The target is a DUF2622 domain-containing protein from Morganellaceae.

Target sequence: MANYLVRVEIYDASYKEYDELHERMLRLGFYRRITSSDGKNHNLPDGTYFGTSDWEKTTILSRVMNASKPLSKREPAVFVGVLADWAASLYQSN

Starting nanobody, numbered sequentially along the chain: DVQLQESGGGLVQAGGSLRLSCAASGSILSLEAIGWWRQAPGKEREFVARIILGDIIQLADSVKGRFTISIDSAENTLALQMNRLKPEDTAVYYCFAYKRGGYWGQGTQVTVSS

A model of the two together, with the target as the first chain:
């Protein structure tokens, strides 16, 4: 079980494909906002997702590639990183 | 905003069972995800179980085969059935809901004695 940050870039896509990407990432357990233990939500940059998963990083990569390929006119770019710790300057939501 | 209230915690002997409940202020079926995390003293909060979009169930490896997560849509509650409890399951259990952002409950204490 580890925390992951996943950056996904899809190409030549409309807002409709981005909305679909967000839902597919959600089904994989990856959220557009990171929530601290005190309940504060922080908006991650566009195309950036956070989640906790049992999967190895290479499995996450494969599943995110499969989810994002149909939404992109070119091969998507996907980066998967294990988060041990983090610091950020992000817009906060409620 | 989503408000969450846990209940059902308590003291139980090892090998015993408890059922936790989480009441949500809005429709639980409208949530993108809802689940359970736990925090033992001196440790970081860790994932236990969740339901994504009302149908995708995920459990931590440490609880698979022992814990079951379900939604009671009629009561608008999330449940965690905890069987074959171990002292290592001792923690404060938090309900967590996600809908365009995350929301925590206040927590309920589970203590498993040997």

All structures and effects on binding described here are computed predictions, not measurements.

## Round 1

The nanobody receives glutamine in place of Ile52 and leucine in place of both Gln58 and Gly102. Predicted binding is much stronger, and this becomes the running best.

In CDR2, Leu58 packs against target Met1 and Asp54, whereas glutamine only grazed target Leu28. In CDR3, Leu102 lies against target Arg33 and Asn41, keeping glycine's backbone hydrogen bond to Asn41 but losing the one to Thr35. Gln52 gives up packing on target Leu26. The pose also shifts, bringing binder Trp37 onto target Phe50 and easing an unfavorable pairing of binder Asp61 with target Asp54. The leucines plausibly help by burying more surface, although no substitution is tested alone.

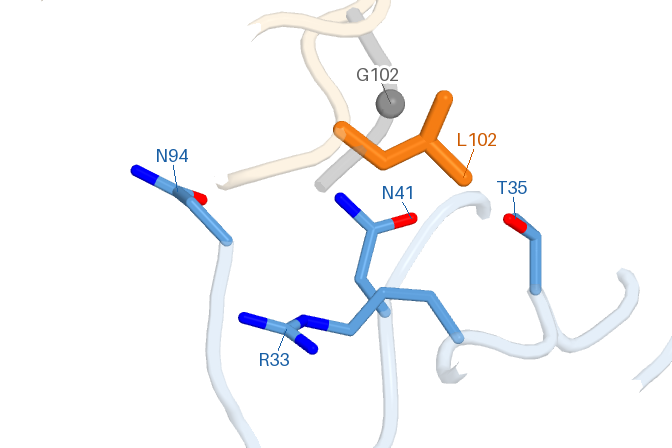
Leucine (orange) in place of Gly102 (gray), with target Arg33, Thr35, Asn41 and Asn94 in blue. In every panel, a dashed line is a polar contact in that particular model; the discussion ignores those that don't recur across predictions.

## Round 2

Asparagine in place of Arg50, aspartate in place of Tyr98 and valine in place of Tyr103 rank far worse, with no reliable pose.

In the running best, Arg50 hydrogen-bonds to the backbone of target Thr52, Tyr98 packs on target Leu26 and Tyr31, and Tyr103 rests on target Asn94. Each replacement is shorter and may fail to reach those partners.

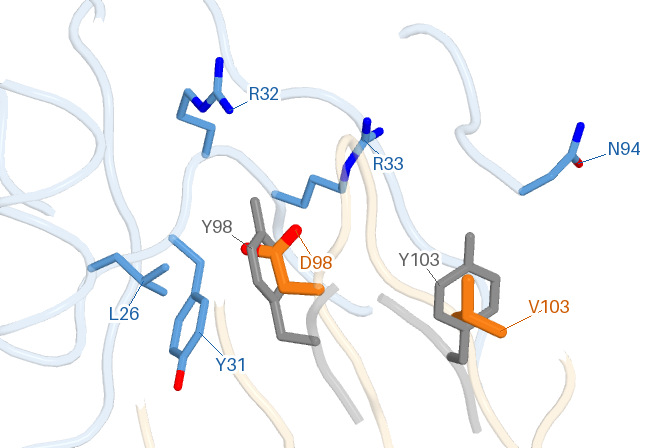
Aspartate at 98 and valine at 103, with target Leu26, Tyr31, Arg33 and Asn94.

## Round 3

Lysine in place of Gly54, glutamine in place of Leu58 and glycine in place of Leu102 are predicted to diminish binding sharply.

The complex becomes uncertain. Binder Gly54 had no steady contact, while the other substitutions remove both newly added leucines. Their lost packing is a likely cause, though the lysine may contribute.

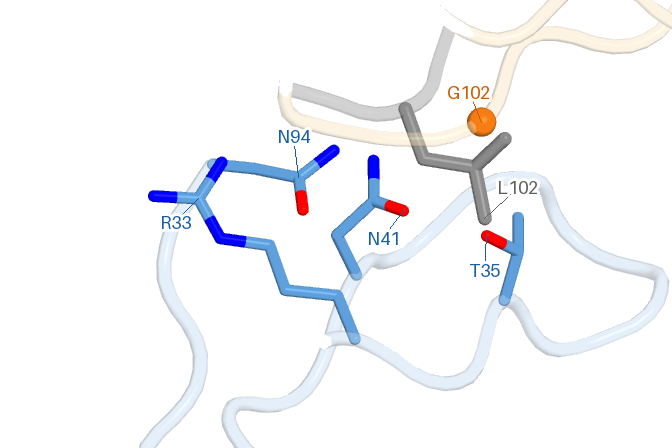
Glycine in place of Leu102, with target Arg33, Thr35 and Asn41.

## Round 4

With isoleucine in place of Leu58, asparagine in place of Tyr98 and tyrosine in place of Arg100, predicted binding is far weaker.

No dependable pose emerges. Asparagine lacks the ring that covered target Leu26 and Tyr31, and isoleucine branches closer to the backbone than leucine. Arg100 bonded to target Arg33 through its backbone, which tyrosine could in principle also do.

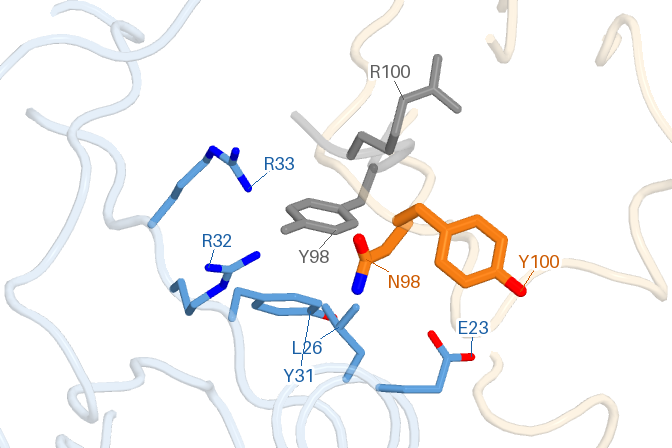
Asparagine at 98 and tyrosine at 100, with target Leu26, Tyr31 and Arg33.

## Round 5

Arginine in place of Tyr98 ranks far worse by itself.

The model no longer places the nanobody with confidence. Tyrosine offered a flat, largely nonpolar face to target Leu26 and Tyr31. A flexible, charged side chain probably cannot reproduce that fit.

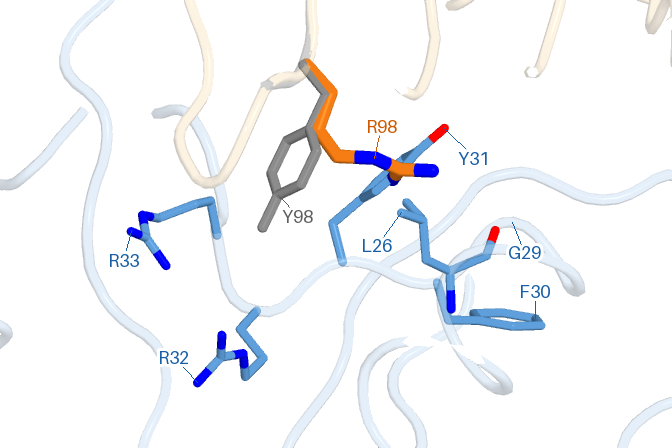
Arginine in place of Tyr98, overlaid on the earlier pose, with target Leu26, Tyr31 and Arg33.

## Round 6

Arginine in place of Ile56 is predicted to boost binding and joins the running best.

Isoleucine only brushed target Arg27, and arginine only brushes target Trp55, while binder Lys64 loses its salt bridge to target Asp54. These contacts do not explain the gain.

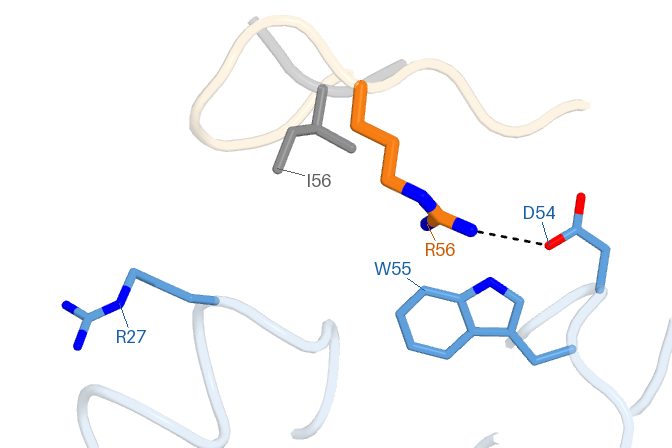
Arginine in place of Ile56, with target Arg27, Asp54 and Trp55.

## Round 7

Lysine in place of Arg100 leaves predicted binding essentially unchanged, and the running best stands.

Both residues are long and positively charged, and both make only glancing contact with target Arg33 and Asn94, so little appears to depend on the choice.

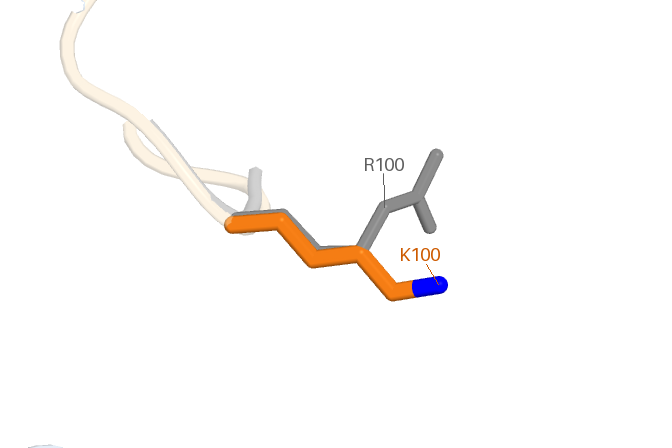
Lysine in place of Arg100, with no target residue near enough to draw.

## Round 8

Isoleucine in place of Gln52, glutamine in place of Lys99 and lysine in place of Arg100 rank better. All are carried forward.

The restored Ile52, like glutamine, lightly touches the target around Leu26, and position 99 has no steady contact before or after. Lys100 makes a backbone hydrogen bond to target Arg33. Elsewhere, binder Lys64 regains its salt bridge and binder Trp104 hydrogen-bonds to target Thr35. Since lysine alone was neutral, the gain presumably involves position 52, position 99 or the combination.

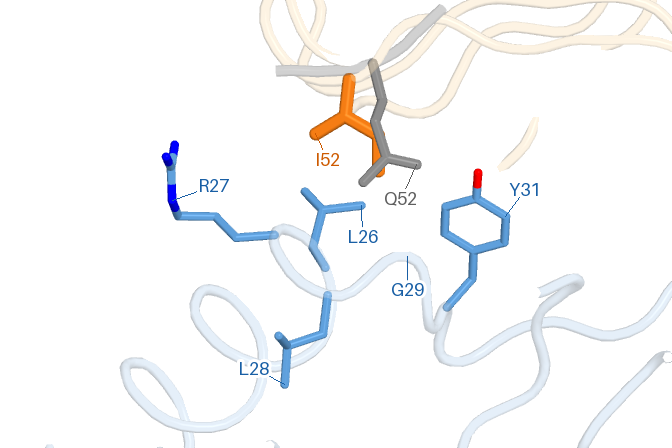
Isoleucine in place of Gln52, with target Leu26, Arg27, Gly29 and Tyr31.

## Round 9

Predicted binding is much weaker with leucine in place of Tyr98, phenylalanine in place of Leu102 and lysine in place of Tyr103.

The pose is unresolved. Leucine keeps position 98 nonpolar but offers target Tyr31 no ring, and phenylalanine adds bulk beside target Arg33 and Asn41. These effects cannot be separated from losing Tyr103's packing.

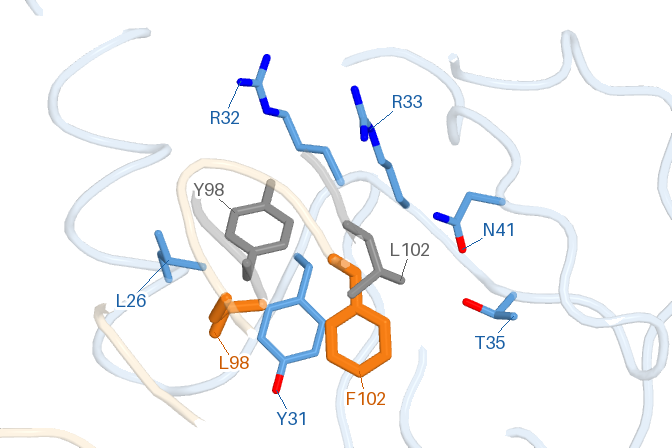
Phenylalanine at 102 and leucine at 98, with target Leu26, Tyr31, Arg33 and Asn41.

## Round 10

Leucine in place of Phe96 is predicted to diminish binding.

Phenylalanine packed on target Tyr31, whereas leucine finds no steady partner. Binder Trp37, Leu53 and Trp104 also lose contacts, though binder Glu44 gains one with target Ser37. The ring at the base of CDR3 seems to help seat the wider interface.

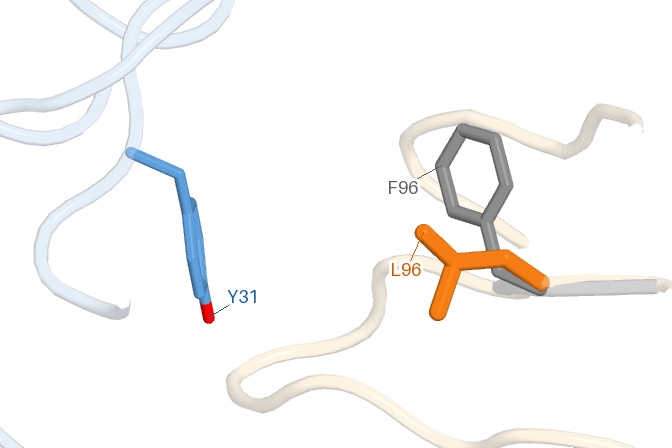
Leucine in place of Phe96, with target Tyr31.

## Round 11

Glutamine in place of Leu58, with tyrosine in place of both Gly101 and Leu102, ranks far worse.

No credible docking remains. Glutamine puts a polar group where leucine packed on target Met1, and adjacent tyrosines may crowd target Arg33, which Gly101 scarcely touched.

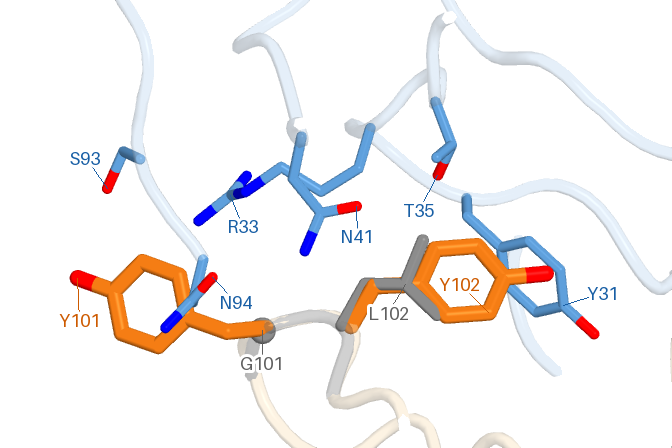
Tyrosines at 101 and 102, overlaid on the earlier pose, with target Arg33, Asn41 and Asn94.

## Round 12

Tryptophan in place of Arg56, asparagine in place of Leu58 and threonine in place of Leu102 are predicted to diminish binding greatly.

The binding mode is again uncertain. In the running best, Arg56 now hydrogen-bonds to the backbone of target Arg27. That bond is put at risk just as both leucines give way to more polar residues.

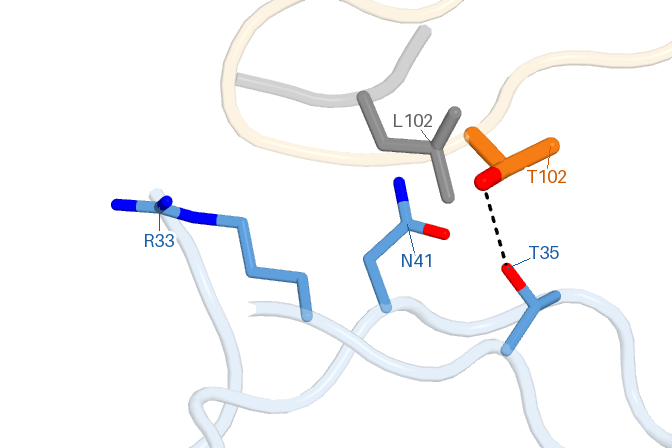
Threonine in place of Leu102, with target Arg33, Thr35 and Asn41.

## Round 13

With tryptophan in place of Leu102, predicted binding is weaker.

Tryptophan keeps leucine's contacts, extends to target Tyr31, Ile34, Thr35 and Phe50, and hydrogen-bonds to the backbone of target Arg33. Binder Tyr98 also bonds to that backbone but leaves target Leu26, while binder Tyr103 leaves target Asn94 and binder Gln39 loses its bond to target Ser37. The large ring apparently gains contacts at its neighbors' expense.

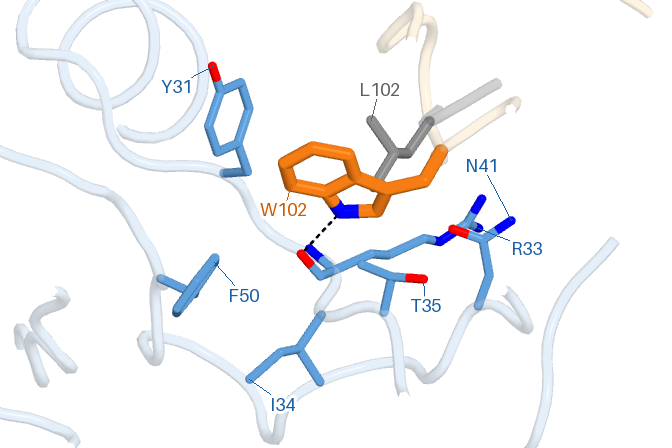
Tryptophan in place of Leu102, with target Tyr31, Arg33, Ile34, Thr35, Asn41 and Phe50.

## Round 14

Phenylalanine in place of Leu58, isoleucine in place of Leu102 and leucine in place of Tyr103 rank far worse.

All are hydrophobic, yet the model finds no trustworthy pose. Shape therefore seems to matter in at least one of the contacts with target Met1, Arg33 or Asn94.

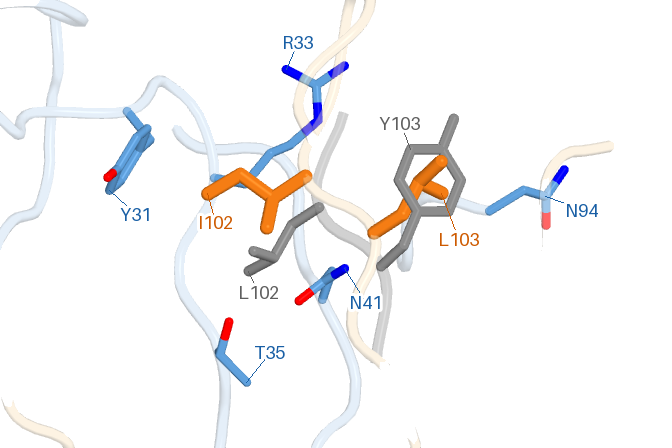
Isoleucine at 102 and leucine at 103, with target Arg33, Asn41 and Asn94.

## Round 15

Arginine in place of Leu58 makes predicted binding far weaker.

Although arginine might be expected to pair with target Asp54, the pose becomes unreliable. Leucine's compact nonpolar fit against target Met1 and Asp54 appears to matter more than complementary charge.

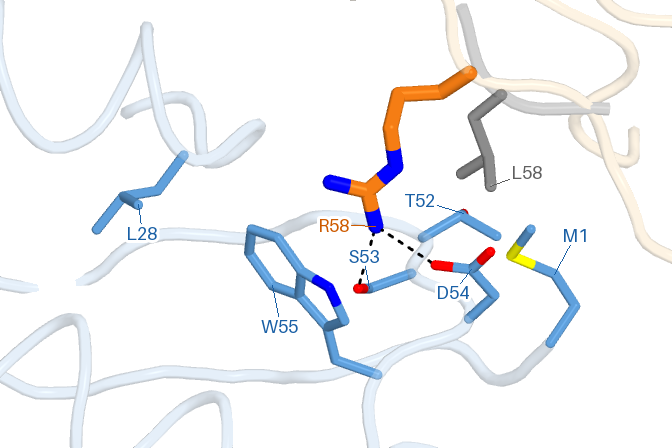
Arginine in place of Leu58, with target Met1, Thr52 and Asp54.

## Round 16

Tyrosine in place of Leu58, serine in place of Lys100 and arginine in place of Tyr103 rank far worse.

No convincing complex results. Serine could retain the backbone bond to target Arg33, so suspicion falls more on the added bulk beside target Met1 and the lost ring beside target Asn94.

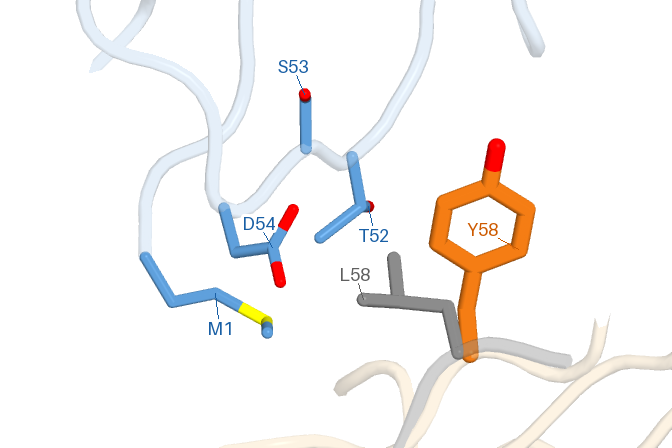
Tyrosine in place of Leu58, overlaid on the earlier pose, with target Met1, Thr52 and Asp54.

## The final design

The best design overall comes from round 8: DVQLQESGGGLVQAGGSLRLSCAASGSILSLEAIGWWRQAPGKEREFVARIILGDRILLADSVKGRFTISIDSAENTLALQMNRLKPEDTAVYYCFAYQKGLYWGQGTQVTVSS

It differs from the start at Arg56, Leu58, Gln99, Lys100 and Leu102. It ranks far better and has a confidently predicted interface.

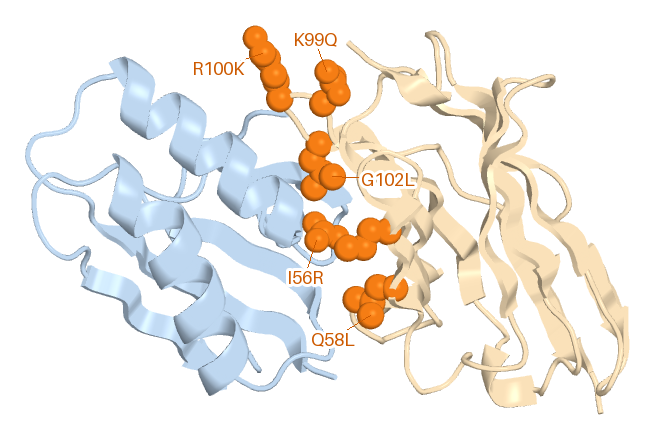
The final complex, with the target pale blue, the binder pale orange and the changed side chains as orange spheres.

The predictions favor aromatic rings at binder positions 96 and 98, against target Tyr31 and, for Tyr98, Leu26. They also favor leucine at 58, against target Met1 and Asp54, and at 102, against target Arg33 and Asn41. Arginine is preferred to isoleucine at 56, while position 100 accepts arginine or lysine.

Binder Arg50 and Tyr103 look worth keeping, though they were only replaced alongside other residues. The framework contributes too, with Trp37 on target Phe50, Phe47 on target Met1 and Thr52, Lys64 paired with target Asp54, and Trp104 bonded to target Thr35 and Asn41.

The clearest substitutions to avoid are arginine at 58 or 98, leucine at 96 and tryptophan at 102. In these models, the target rewards side chains that fit without disturbing neighboring contacts.